User: The target is an HTH rpiR-type domain-containing protein from Bacillales.

Target sequence: MTLNEQIKAKYIRLSKGQKIVAQYIIKQPKKITTESIARISEEIGVSESTIVRFCYAIDVNGFAALQERLRQDLKNPQVQQVESVLW

Starting nanobody, numbered sequentially: QVQLQESGGGLVQAGGSLRLSCTASGRTFDIDATGWFRQAPGKDREFVAAISSSGRKTDNAGSVKGRFTISRDNAKNTVYLQMNSLKPEDTAVYYCAAQPVFLGVAAEYYEYWGQGTQVTVSS

Predicted structure:
Amino acid sequence: MTLNEQIKAKYIRLSKGQKIVAQYIIKQPKKITTESIARISEEIGVSESTIVRFCYAIDVNGFAALQERLRQDLKNPQVQQVESVLW
Amino acid sequence: QVQLQESGGGLVQAGGSLRLSCTASGRTFDIDATGWFRQAPGKDREFVAAISSSGRKTDNAGSVKGRFTISRDNAKNTVYLQMNSLKPEDTAVYYCAAQPVFLGVAAEYYEYWGQGTQVTVSS
């Protein structure tokens, strides 16, 4: 199960701030793998604690684990489609 | 934030055609899917059609398949619903709606909604 599939399975129950985090990850996956949590927090206008809580809400153990999961997924060409795979 | 504005509704005779437009403004590049819903008096709101942001994927409700066509013009941030062979049963308020992350066709998945436009099909 890809990180995007994990996010989409939980999406409707996420808080408003967590939905902003989810949208950014789905739309900008490469940026997430290279930027610090502080930079992402600044860019999307949510607290770092919101980003951490988002990770736990999708069953990921913190931001570093999220980045690693996303790096692994991006090695698979099937995951690089811009449109939702689940359409 | 995204704002949606519908236009093109009105009164039409059965067998006629209308084209609805939905123009999006704001953070429009954040949208995965745009769709149309309708609600007739005394009935639940129902899915009509949806289109992906690229335009490559579409879905239509069975009740309108073959008669309604959803399309988009990304240069104008506009989604269209071409409604042909209209029937009195198609009379409803038509709503444009958008999802930032596509989850499916159910109305609860759509985060942004327009105000609606009335379509009335006379016999």

Reply: All structures and outcomes here are computed predictions, so real binding may differ.

User: What happens with Asp32 to Asn, Ser52 to Lys and Thr58 to Val in the nanobody?

Reply: Asp32 forms a salt bridge with target Lys27. Ser52 hydrogen-bonds to target Glu83 and rests against target Trp87, which Thr58 grazes. The step is a predicted loss, with no reliable pose. Giving up the charge pair and the small hydroxyl side chain may both contribute.

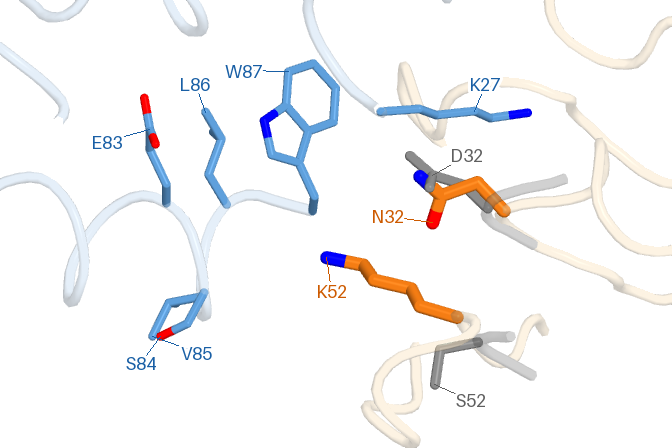
Ser52 to Lys and Asp32 to Asn, old side chains gray and new ones orange, with target residues including Lys27, Glu83 and Trp87 in blue. These views use one predicted model apiece and draw its polar contacts as dashes; the text counts only contacts that most of the models share.

User: And Phe29 to Trp with Ile51 to Leu?

Reply: Phe29 only brushes target Lys27, and Ile51 target Trp87. The modelled interaction is about unchanged, so the starting sequence remains the working design. Both replacements stay peripheral, though binder Pro100 loses its backbone hydrogen bond to target Lys27.

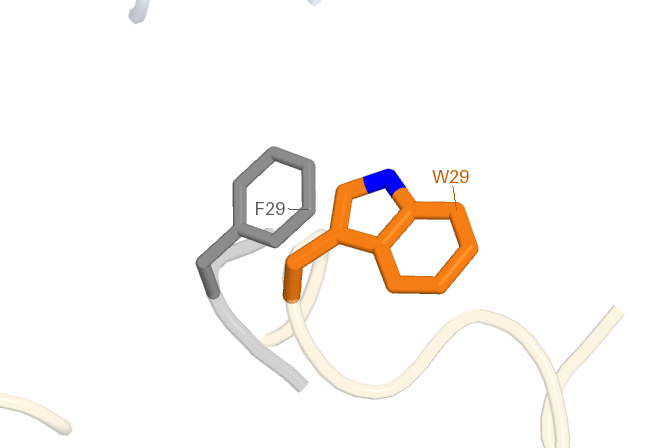
Phe29 to Trp, with no target residue near enough to draw.

User: What about Asp32 to Tyr and Ile51 to Thr?

Reply: Asp32 pairs with target Lys27, while Ile51 skims target Trp87. The modelled interaction gets weaker, and the placement is uncertain. The missing negative charge is again a plausible cause.

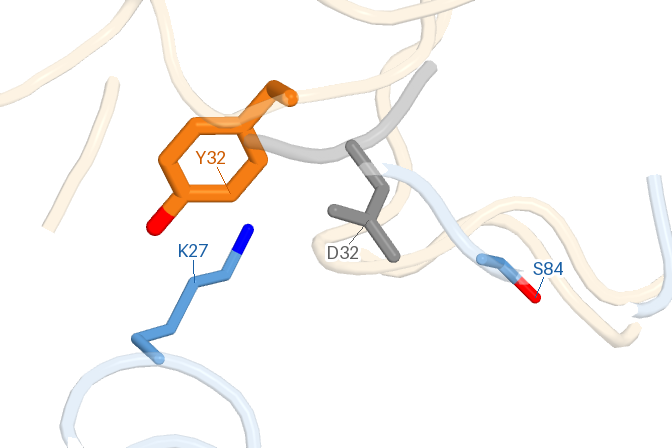
Asp32 to Tyr, overlaid on the earlier pose, near target Lys27 and Ser84.

User: How do Phe102 to His and Tyr109 to Asp fare?

Reply: Phe102 lies against target Trp87, and Tyr109 against target Ile12. A loss is predicted. No dependable pose emerges, but more polar side chains probably suit these hydrophobic partners poorly.

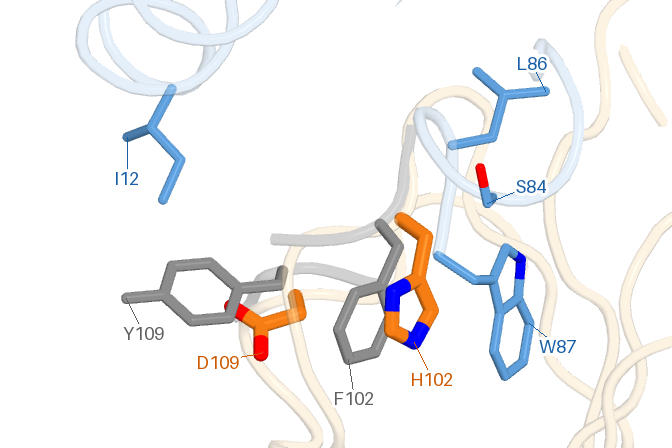
Phe102 to His and Tyr109 to Asp, with target Ile12, Leu86 and Trp87.

User: Ser52 to Thr, Phe102 to Leu and Leu103 to Lys?

Reply: Ser52 bonds to target Glu83 and, like Phe102, touches target Trp87; Leu103 meets target Lys8 and Tyr11. This is a predicted loss, with unresolved contacts. Removing an aromatic ring or placing a positive charge near target Lys8 could be responsible.

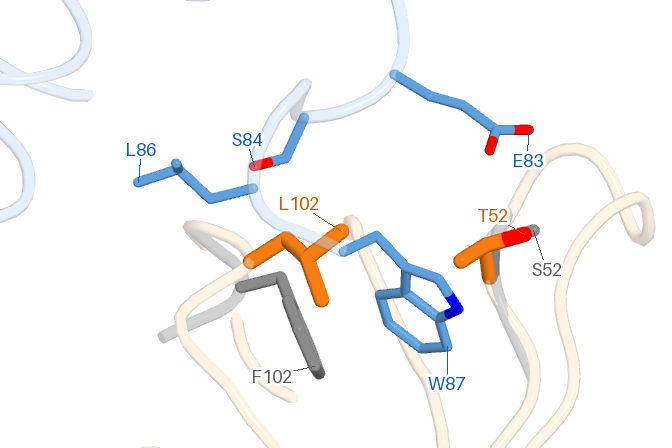
Phe102 to Leu and Ser52 to Thr, overlaid on the earlier pose, near target Glu83 and Trp87.

User: What do Asp30 to Glu and Gly55 to Asn do?

Reply: Asp30 grazes target Lys27, and Gly55 has no consistent partner. The prediction is roughly level, so the working design stays. The new pose is uncertain, but neither position had much contact to lose.

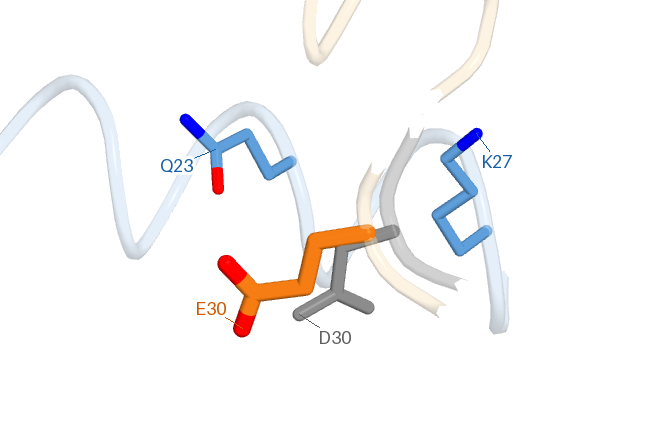
Asp30 to Glu beside target Gln23 and Lys27.

User: And Phe102 to Tyr with Leu103 to Tyr?

Reply: Phe102 contacts target Trp87, and Leu103 target Lys8 and Tyr11. The modelled interaction weakens, leaving no clear pose. The larger, hydroxyl-bearing side chains may fit this part of the CDR3 loop badly.

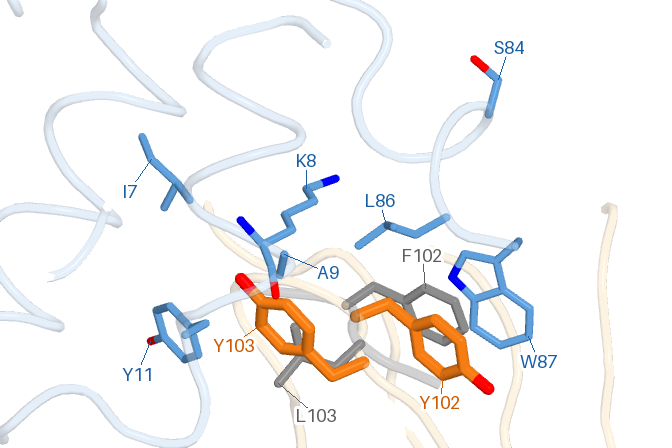
Leu103 to Tyr and Phe102 to Tyr, with target Lys8, Tyr11 and Trp87.

User: What about Ser52 to Asn, Lys57 to Asp and Leu103 to Tyr?

Reply: Ser52 bonds to target Glu83 and joins Lys57 against target Trp87, while Leu103 touches target Lys8 and Tyr11. The result is a predicted loss without a trustworthy pose. The new aspartate might repel target Glu83, or the tyrosine might be too bulky.

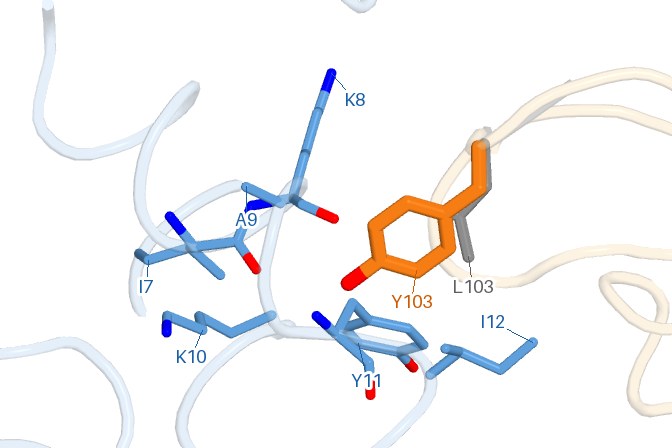
Leu103 to Tyr, overlaid on the earlier pose, near target Lys8, Tyr11 and Ile12.

User: Asp30 to Tyr and Leu103 to Ile?

Reply: Asp30 hardly reaches target Lys27, and Leu103 sits against target Lys8 and Tyr11. This brings a predicted gain and becomes the working design. Tyr30 lies against target Gln23, Tyr24 and Lys27 and hydrogen-bonds to Gln28, while Ile103 keeps target Lys8. Binder Phe29 now meets target Lys27 and Gln28, and binder Arg27 bonds to target Gln23. Broader CDR1 contact may explain the gain, though neither edit is isolated.

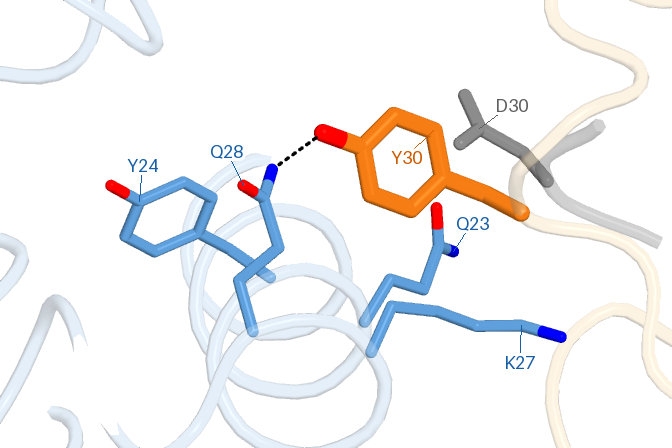
Asp30 to Tyr with target Gln23, Tyr24, Lys27 and Gln28.

User: What follows from Phe29 to Met, Tyr30 to Phe and Glu111 to Ser?

Reply: Phe29 and Tyr30 make the contacts just described, and Glu111 hydrogen-bonds to target Tyr11. The predicted loss is large, and the nanobody cannot be placed reliably. Removing the groups that bond to target Gln28 and Tyr11 may contribute.

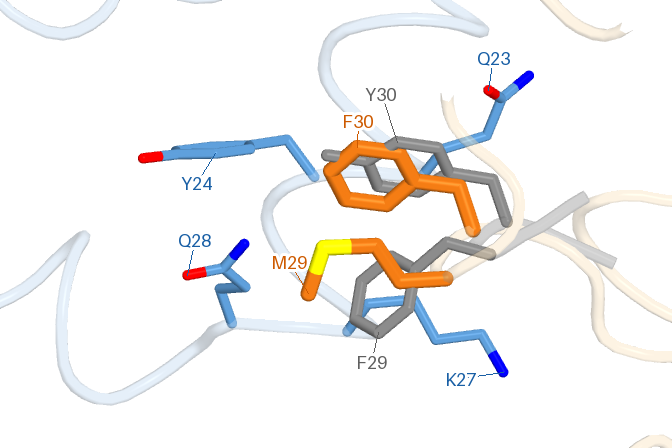
Tyr30 to Phe and Phe29 to Met near target Gln23, Tyr24, Lys27 and Gln28.

User: And Phe29 to Trp, Ser54 to Tyr and Phe102 to Lys?

Reply: Phe29 touches target Lys27 and Gln28, Ser54 bonds to target Glu83, and Phe102 leans on target Trp87. The modelled interaction gets much weaker, with no settled pose. Every replacement of Phe102 has accompanied a loss, suggesting that its nonpolar ring matters, although it never changes alone.

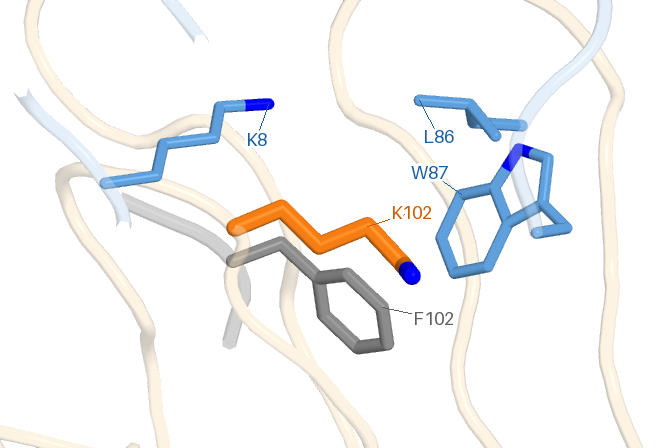
Phe102 to Lys with target Lys8, Leu86 and Trp87.

User: How about Phe29 to Tyr and Ala33 to Leu?

Reply: Phe29 rests on target Lys27 and Gln28, and Ala33 on target Trp87. The pair gives a predicted loss. Tyr29 contacts target Tyr24 and Lys27, with a backbone hydrogen bond to the latter, and Leu33 keeps target Trp87. However, binder Tyr30 loses target Gln23 and Gln28, and binder Arg27 moves its bond from target Gln23 to Ile44. This rearrangement may cost more than it adds.

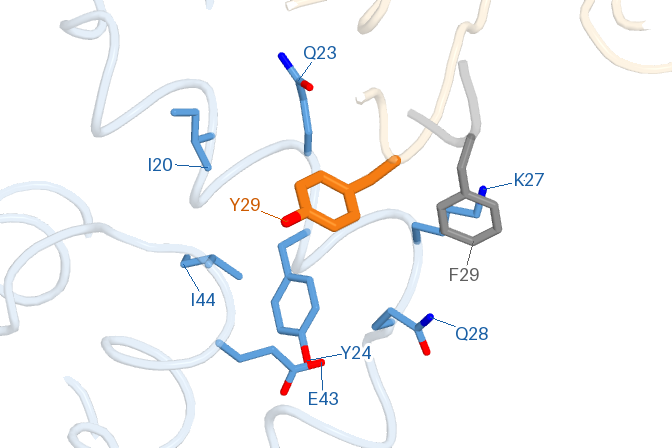
Phe29 to Tyr among target Gln23, Tyr24, Lys27, Gln28 and Ile44.

User: Tyr30 to Ser with Glu111 to Asp?

Reply: Tyr30 spans target Gln23, Tyr24, Lys27 and Gln28, and Glu111 bonds to target Tyr11. The modelled interaction gets much stronger, and both edits enter the working design. Ser30 makes backbone and side-chain hydrogen bonds with target Lys27. Asp111 nestles against target Tyr11 and bonds to both it and Gln23. Binder Pro100 also regains its bond to target Lys27, and binder Lys57 bonds to the backbone of target Trp87. The shorter side chains seem to permit a better polar fit.

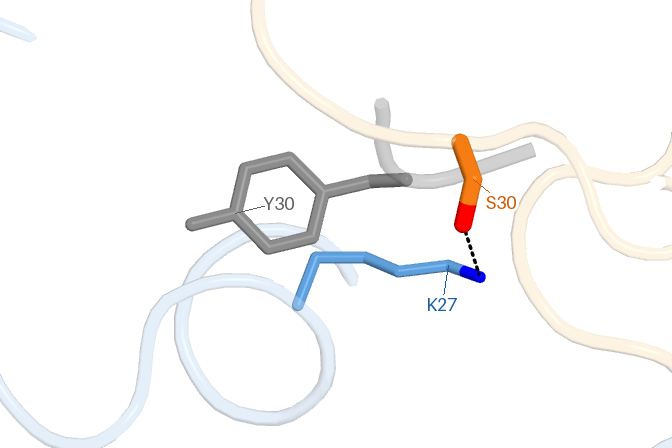
Tyr30 to Ser beside target Lys27, with the old binder overlaid on the new pose.

User: What about Ala33 to Val and Ile103 to Leu?

Reply: Ala33 touches target Trp87, and Ile103 now meets both target Lys8 and Tyr11. A large loss is predicted. The replacements keep those partners, yet binder Ser30 loses its bonds to target Lys27, and binder Lys57 its bond to target Trp87. Altered side-chain shapes may disturb the fit elsewhere.

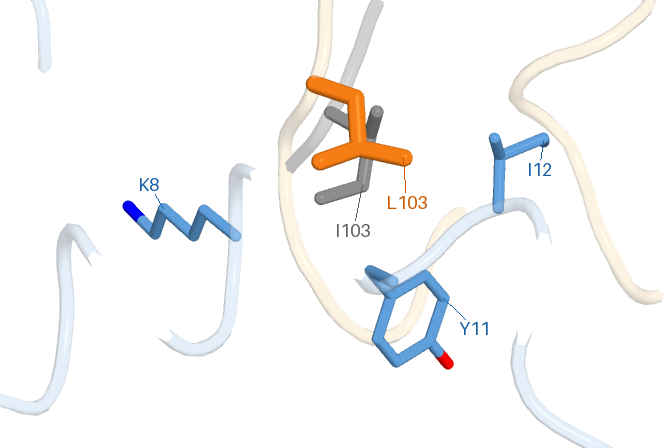
Ile103 to Leu with target Lys8, Tyr11 and Ile12.

User: And Asp59 to Glu with Asp111 to Glu?

Reply: Asp59 lies against target Trp87, and Asp111 bonds to target Tyr11 and Gln23. The modelled interaction becomes far weaker. The pose shifts: Glu59 scarcely reaches target Trp87, Glu111 keeps only the bond to target Tyr11, and binder Phe29 and Ser30 lose contacts. Since charge is conserved, the extra length is the likely problem.

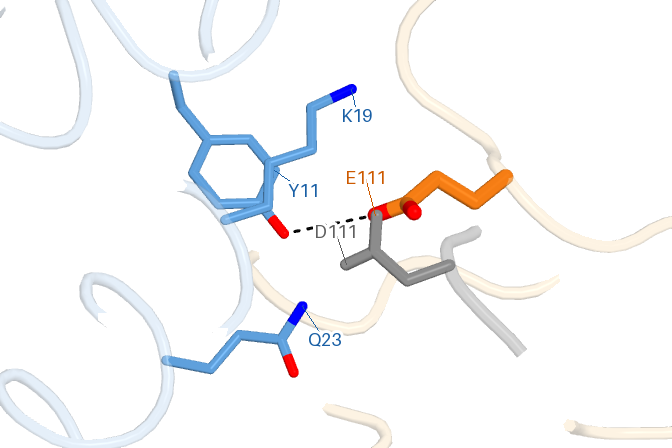
Asp111 to Glu with target Tyr11, Lys19 and Gln23.

User: Ser54 to Thr and Pro100 to Arg?

Reply: Ser54 now only brushes target Glu83, whereas Pro100 touches target Gln23 and has a backbone bond to target Lys27. This step is a large predicted loss, with no credible pose. A long, charged arginine may disrupt a loop shape that proline supports.

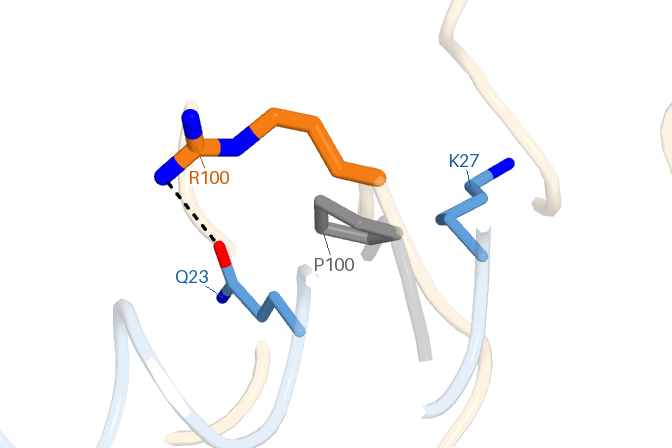
Pro100 to Arg near target Gln23 and Lys27.

User: What happens with Phe29 to Tyr, Ala33 to Leu and Ser53 to Asn?

Reply: Phe29 contacts target Tyr24 and Lys27, Ala33 touches target Trp87, and Ser53 lacks a stable partner. A predicted gain carries all three into the working design. Tyr29 keeps target Lys27, Leu33 keeps target Trp87, and Asn53 grazes target Glu83. Binder Lys57 gains a bond to the backbone of target Leu86, but the contacts explain little. The first two edits gave a predicted loss earlier, so the difference presumably involves binder Asn53, Ser30 or Asp111.

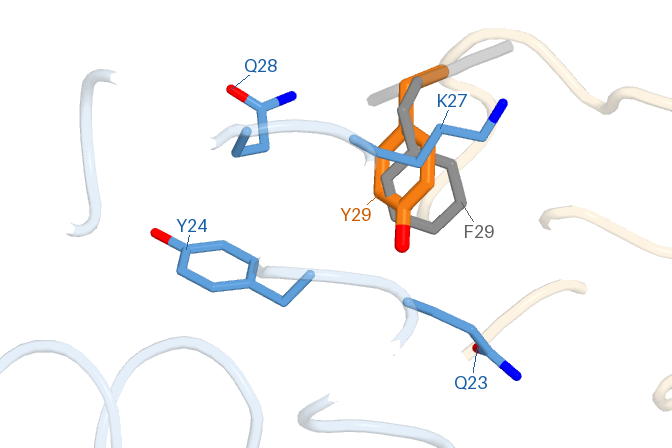
Phe29 to Tyr with target Gln23, Tyr24, Lys27 and Gln28.

User: Which design is best overall?

Reply: The current working design, a large predicted gain over the start with a confidently modelled interface. It carries Phe29 to Tyr, Asp30 to Ser, Ala33 to Leu, Ser53 to Asn, Leu103 to Ile and Glu111 to Asp.

Its sequence: QVQLQESGGGLVQAGGSLRLSCTASGRTYSIDLTGWFRQAPGKDREFVAAISNSGRKTDNAGSVKGRFTISRDNAKNTVYLQMNSLKPEDTAVYYCAAQPVFIGVAAEYYDYWGQGTQVTVSS

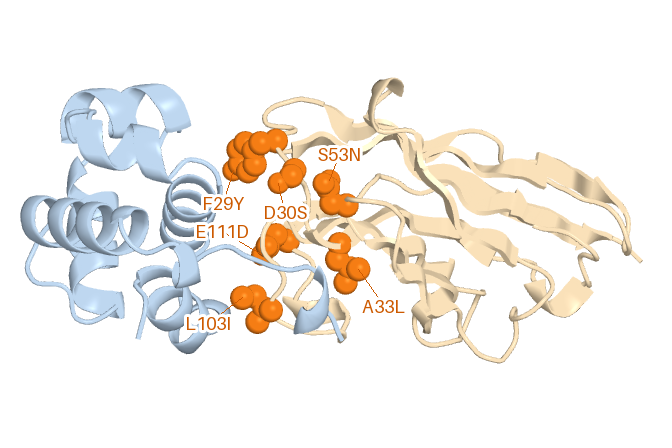
The final complex, target pale blue and binder pale orange, with side chains that differ from the start as orange spheres.

User: What does this target want from a binder?

Reply: The predictions favor short polar side chains facing the target's helices: binder Ser30 and Asp32 for target Lys27, and binder Asp111 for target Tyr11 and Gln23. They also favor nonpolar packing there, with binder Pro100, Val101, Ile103 and Tyr109 covering target Lys8, Tyr11, Ile12, Gln23 and Ile26. Target Trp87 is surrounded by the binder's hydrophobic Phe102, Leu33 and Val105, along with Lys57 and Asp59, while the small binder residues Ser52 and Ser54 bond to target Glu83.

The predictions disfavor removing the charge of binder Asp32, replacing Pro100 or Phe102, putting tyrosine or lysine at position 103, and lengthening Asp59 and Asp111 together. Because the edits all come in groups, these preferences are inferences, and they can change with the surrounding sequence.